The target was a cupin domain-containing protein from Actinomycetes, possibly a single domain of it.

Target sequence: MPGSVLRLSDSQSVEIRACTAEALELCSAWAPSGSPPPRHWHPRQSERFRVTGGELTVELDGARRVLTEGEEIDVPACTVHRMWNAGAVPATAAWTVRPPLRTTEMFRAVDAGLGPLRAVLLLARFRAEYRIGPVPRRRRTR

Starting minibinder: DPIDIEYVIDVIIEIGDDPAWRDLARQIVEEFSPGNLERFRRALRRRARTNEDARRYLRIFEEAYRRAQ

This is the structural model for those sequences.
């Protein structure tokens, strides 16, 4: 459902702009003065971010960049990353997830609120979309 | 709905935070079915033989399990 704002953490929210068979289009917002979140990766999805306001700190396979308005970054599948707003003003970005898989369902479950056990069970349920920890050797190019 | 016990343990180890571990251990003991709880205990004990974080979590988990008797 376009137009819904979903809270992903204390500092990040998203609004769904469109969802087709090929792509999920989001607008993401980060509160200022954030700290680095945990690292994660997506087994079967790629992402693209384009900063539309403020600054966004991105760590991609350990390499850190600060993106400003108009700048973009691609996150391939199986790439460990994290992003946050270390700056003093709100940050916003256009965010595309390809393919969508069950990512909107996952975001709605997160927005509904999680205790520790439900968070772990959610990670197990959506392991095709969202993983923490290192990328297994069988998923790396060899 | 089968729970992926091995991945649950992977996630717990990655969290690596004793207060969160205590809360989670209590919730697992309270919420898992007897069958899933036994699967979890067996898998965790097996993992703890070679993984130090799993061994540390096992101690926290077993205390919660015992208190729920």

All structures and changes in binding described here were computed, and none was checked by experiment.

The first mutant swapped I to R at position 15 and E to Y at position 31, and the predicted effect was negative. In the starting design, which served as the reference, binder I15 had grazed target V120 and binder E31 had rested against target L117. The mutant could not be placed reliably on the target. A charged arginine may have been unwelcome beside the nonpolar V120, but the tyrosine could also have been responsible.

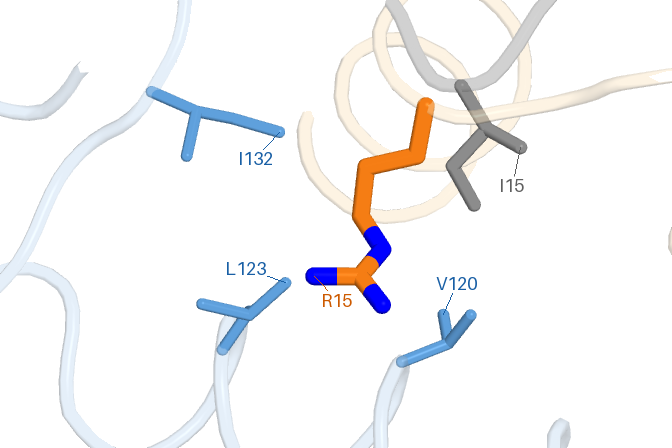
I to R at binder position 15 near target V120, L123 and I132, with the old side chain in gray, the new one in orange and target residues in blue. Each close-up shows one of several predicted models, with close polar atoms joined by dashes; some don't hold up in repeat predictions, and the text doesn't count them.

Swapping E to G at position 14 and I to V at position 28 had a negative predicted effect. Binder E14, in helix 1, had leaned on I132 in a target loop, while I28, in helix 2, had just reached target L117. The mutant's placement was uncertain. Both swaps removed side-chain atoms, and glycine tends to destabilize helices, so lost packing and a looser helix were both plausible causes.

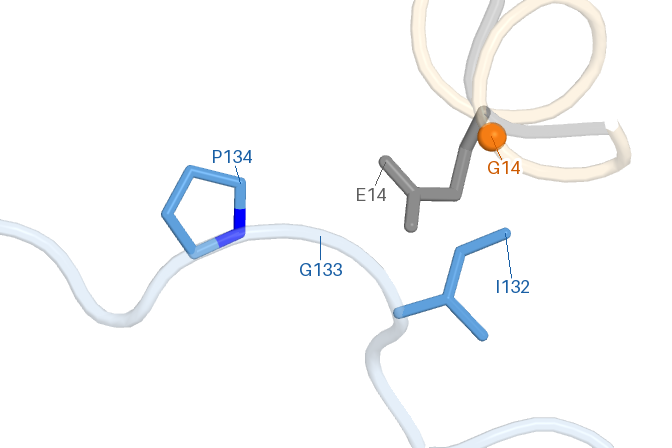
E to G at binder position 14, with target I132, G133 and P134.

For V to I at position 11 together with E to R at position 63, the predicted effect was positive, and this mutant became the reference. Binder V11 had met target V120, L123 and I132. The isoleucine kept V120 and L123 and met A124 in place of I132, while binder F32 gained a contact with target L117. Position 63, in helix 4, had no lasting contact with either side chain. A slightly larger branched residue fitting the nonpolar face of the target helix was the likelier explanation, though it was not tested alone.

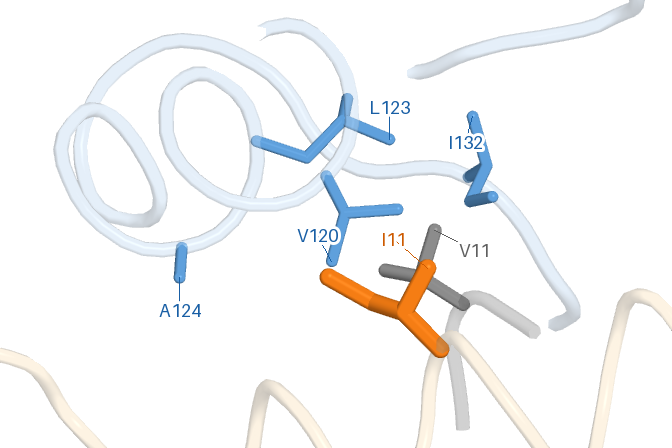
V to I at binder position 11, with target V120, L123, A124 and I132.

Y to F at position 7 and L to W at position 24 gave a strongly negative predicted effect. Binder Y7 had lain across target L123, A124, R127 and R131, with a hydrogen bond to R131, and binder L24 had nestled against target P116, L117 and V120. No dependable model of the complex emerged. Phenylalanine lacks tyrosine's hydrogen-bonding hydroxyl, and tryptophan may have been too bulky for the space that leucine filled.

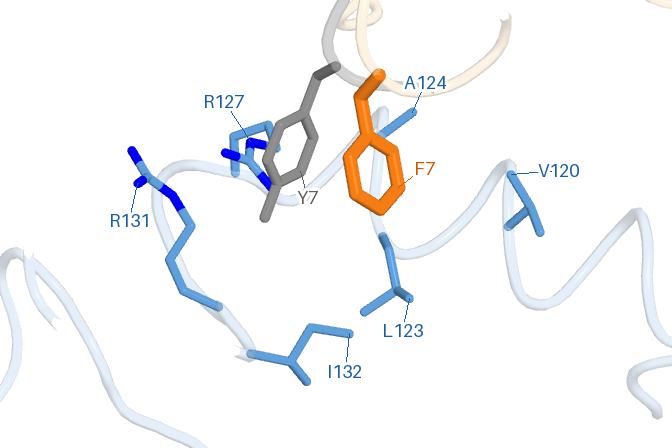
Y to F at binder position 7, with target V120, L123, A124, R127, R131 and I132.

Another mutant combined I to Q at position 11 with L to F at position 24. Its predicted effect was strongly negative, and its position on the target was unclear. Binder I11 and L24 had both touched target V120, from helices 1 and 2 respectively. Putting a polar amide at one site and a rigid ring at the other probably disturbed this shared hydrophobic patch.

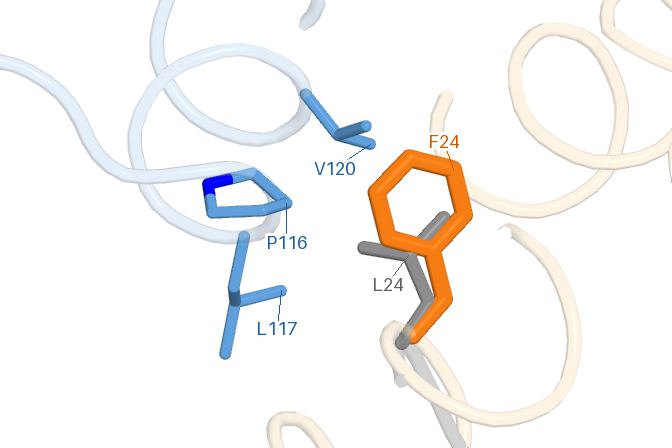
L to F at binder position 24, overlaid on the reference pose, with target P116, L117 and V120.

With Y to W at position 7 and I to M at position 11, the predicted effect was strongly negative. The tryptophan retained target A124, R127 and R131 but lost L123 and the hydrogen bond. The methionine touched only target L123, giving up V120 and A124. Although both new residues were hydrophobic, the thinner packing suggested that shape mattered too.

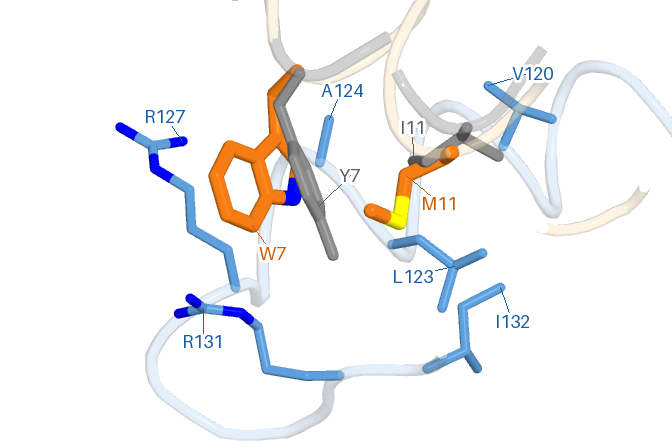
Y to W at binder position 7 and I to M at position 11, with target V120, L123, A124, R127, R131 and I132.

Swapping Y to A at position 7 and D to I at position 23 had a positive predicted effect, and both swaps passed into the reference. The alanine kept only target A124, so the tyrosine's broad contacts and its hydrogen bond to target R131 were apparently dispensable. In helix 2, binder D23 had merely skimmed target P116, whereas isoleucine sat firmly against it. The nonpolar proline ring probably suited isoleucine better than a carboxylate, though either swap could have produced the gain.

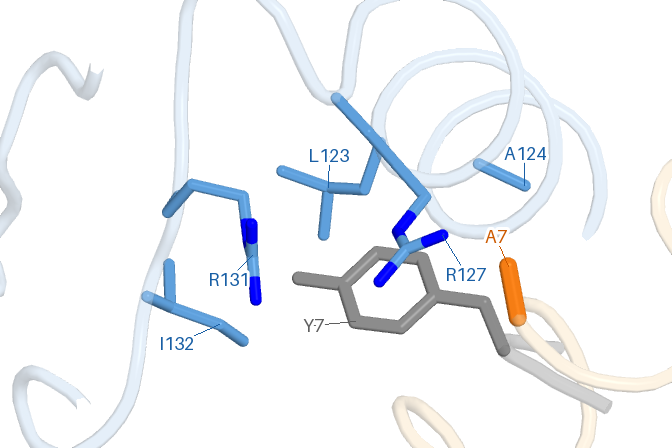
Y to A at binder position 7, with target L123, A124, R127, R131 and I132.

The predicted effect of A to L at position 7 with I to P at position 15 was negative. The leucine added target R127 to the existing A124 contact. The proline lost the light touch that binder I15 had on target V120, and binder I12 moved against V120 instead. Proline cannot donate a backbone hydrogen bond, so it may have distorted helix 1, which left leucine's own effect unknown.

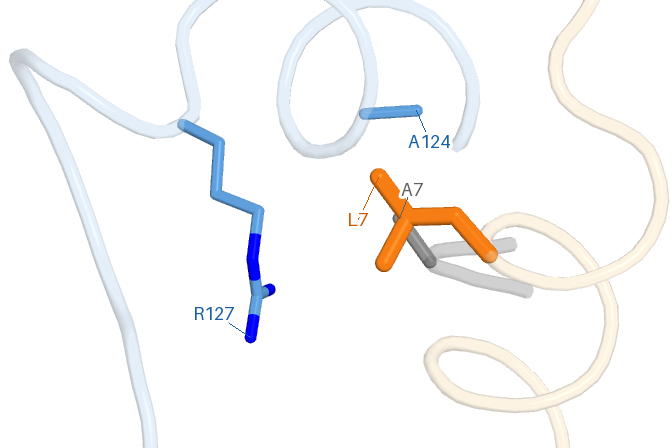
A to L at binder position 7, with target A124 and R127.

V to D at position 8 and I to N at position 11 produced a strongly negative predicted effect. Binder V8 had touched target V120, and I11 had covered target V120, L123 and A124. The mutant found no convincing placement. Burying a charge and an amide against these hydrocarbon side chains would strip away water without supplying hydrogen-bond partners, a likely reason for the loss.

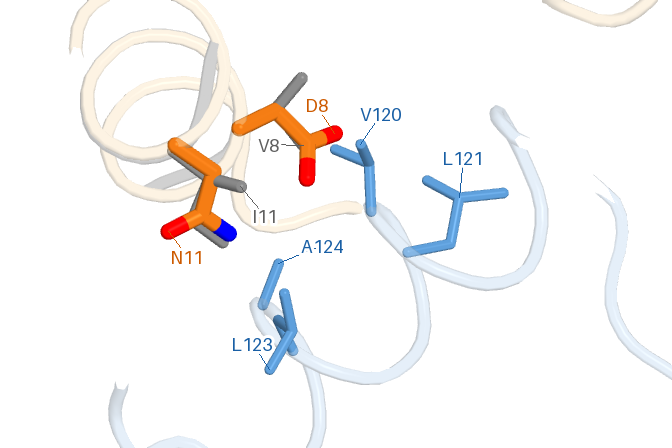
V to D at binder position 8 and I to N at position 11, overlaid on the reference pose, with target V120, L121, L123 and A124.

When A to E at position 7 was paired with L to S at position 24, the predicted effect was strongly negative. The glutamate kept target A124 and formed a salt bridge with target R127. Binder E14 gained salt bridges to target R127 and R131, and binder I11 also reached R127. However, the serine lost leucine's hold on target P116, L117 and V120, and binder Q27 lost its hydrogen bond to the L117 backbone. The new charge pairs apparently could not make up for the loosening of helix 2 from the target.

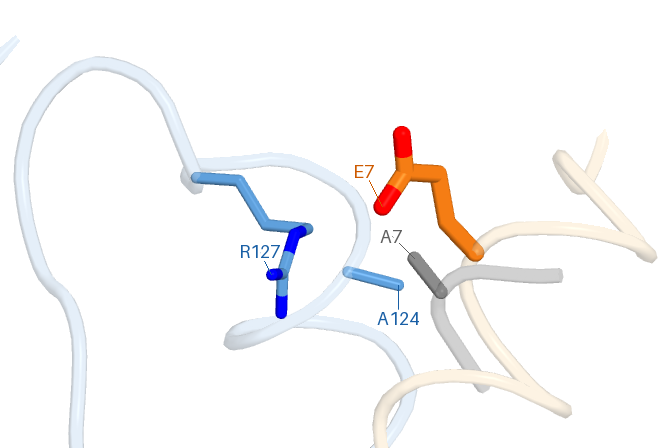
A to E at binder position 7, with target A124 and R127.

A mutant carrying V to Y at position 8 and E to T at position 14 had a strongly negative predicted effect. In the reference, binder V8 sat against target V120, while E14 only brushed target I132. The mutant's pose was unreliable. Crowding by the large tyrosine ring seemed a reasonable explanation, although threonine's weaker preference for helices may have contributed.

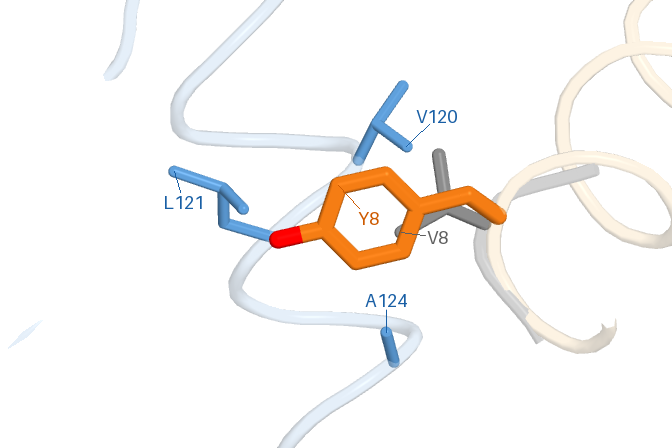
V to Y at binder position 8, with target V120, L121 and A124.

For A to M at position 20 and E to K at position 31, the predicted effect was positive, making this mutant the reference. Binder A20 had made no consistent contact, but the longer methionine reached target P116, joining binder I23 and L24 around that ring. The lysine lay against target L117 as the glutamate had, presumably through its hydrocarbon stem. Extra cover for P116 was the visible difference, but a benefit from the charge reversal could not be excluded.

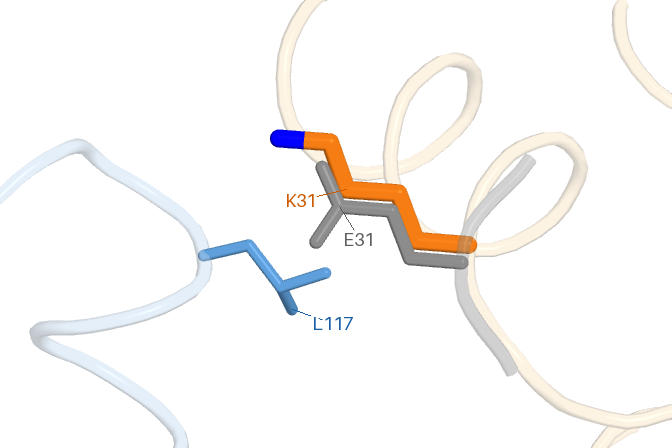
E to K at binder position 31, with target L117.

F to L at position 32 and S to Q at position 33, both in the loop after helix 2, had a roughly neutral predicted effect and were not kept. Binder F32 had touched target L117 and L121, and the leucine held neither. Position 33 stayed out of the interface. Losing the ring's contacts at so little cost suggested that they were peripheral.

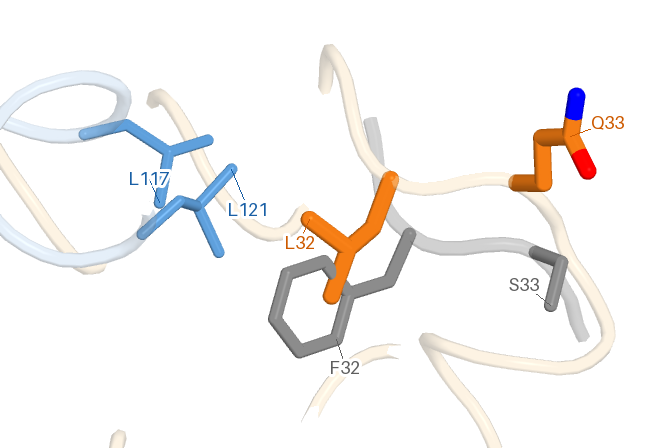
F to L at binder position 32 and S to Q at position 33, with target L117 and L121.

Swapping I to V at position 3 and Q to M at position 27 gave a negative predicted effect. In the binder's opening loop, the shorter valine kept only a faint contact with target L121. The methionine touched target P116 as well as L117, but could not reproduce glutamine's hydrogen bond to the L117 backbone. That bond may have helped position helix 2, though the thinner packing at position 3 could also have mattered.

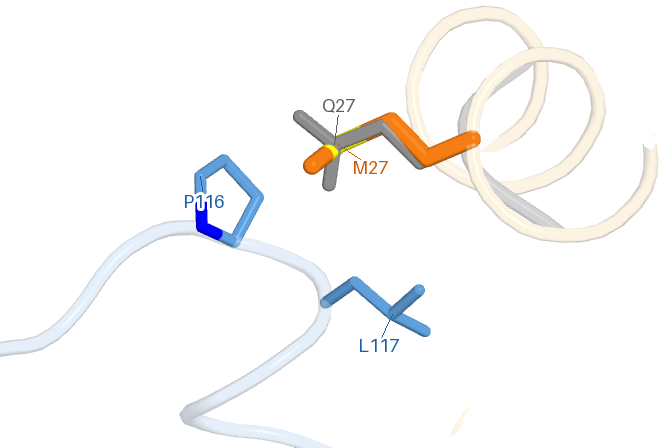
Q to M at binder position 27, with target P116 and L117.

The predicted effect was about neutral for V to I at position 8 with S to Q at position 33, so the reference stood. The isoleucine kept target V120 and added L121, while binder I3 lost its own contact with L121. One contact seemed to have replaced another. Position 33 again made no lasting contact.

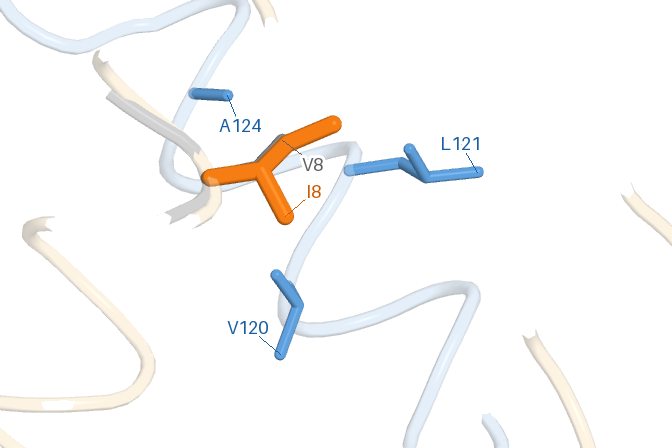
V to I at binder position 8, with target V120, L121 and A124.

W to Y at position 21 and R to A at position 67 had an essentially neutral predicted effect and were not carried forward. These sites, in binder helices 2 and 4, had no persistent contact with the target before or after, which fit the lack of change.

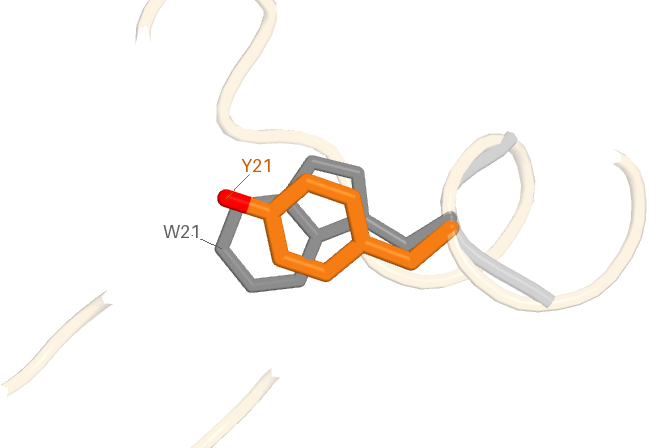
W to Y at binder position 21, with no target residue near enough to be drawn.

With D to E at position 4 and I to F at position 23, the predicted effect was negative. Either acidic residue at position 4 only grazed target A124. The phenylalanine still met target P116, but binder Q27 lost its hydrogen bond to the backbone of target L117. The larger ring may have nudged helix 2 out of place, although the two swaps were not separated.

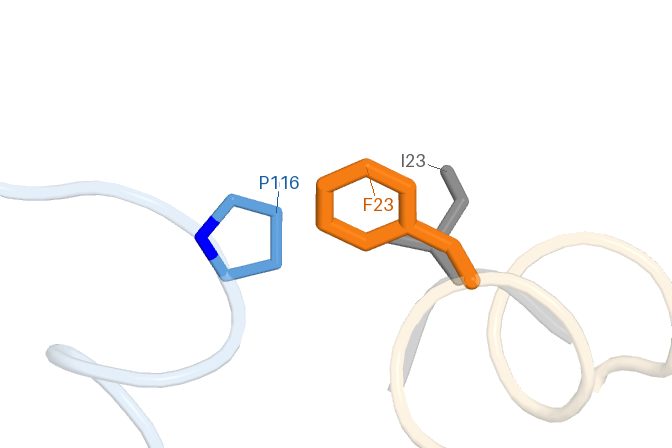
I to F at binder position 23, with target P116.

The best design overall was the mutant that introduced M20 and K31. It also carried A7, I11, I23 and R63 from earlier swaps. Its modelled interface was confident, and its predicted binding was far better than that of the starting design.

Final sequence: DPIDIEAVIDIIIEIGDDPMWRILARQIVEKFSPGNLERFRRALRRRARTNEDARRYLRIFERAYRRAQ

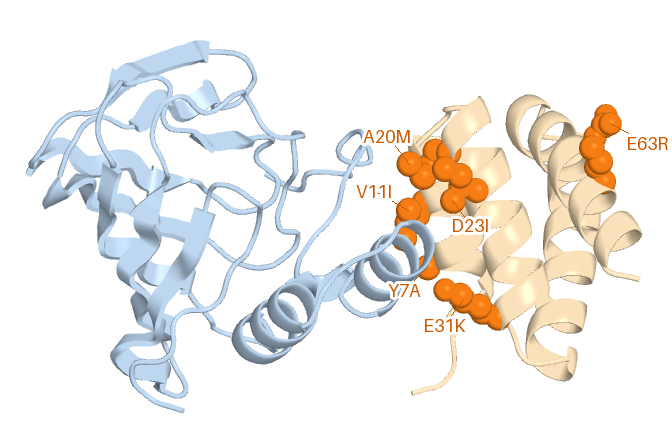
The whole final complex, with the target in pale blue, the binder in pale orange and side chains that differed from the start as orange spheres.

Overall, the predictions favored close-fitting aliphatic side chains against the target's helical surface formed by P116, L117, V120, L121, L123 and A124. Because swaps came in pairs, each single-position preference remained an inference. Binder helix 1 did best with a small alanine at position 7 against target A124, valine or isoleucine at 8 against V120, and isoleucine at 11 across V120, L123 and A124. Helix 2 did best with leucine at 24 spanning target P116, L117 and V120, methionine at 20 and isoleucine at 23 covering P116, and glutamine at 27 hydrogen bonding to the L117 backbone. Binder I28 and K31 also lined target L117, and I3 met L121, while F32 appeared replaceable. A salt bridge from binder D1 to target R125 was present in the final model, but its value was untested.

The predictions disfavored mutants with polar residues at binder positions 8, 11 or 24, aromatic rings at 8, 23 or 24, methionine at 11 or 27, or glycine or proline in helix 1. They also favored preserving the hydrophobic fit and the Q27 hydrogen bond over gaining salt bridges to target R127 and R131.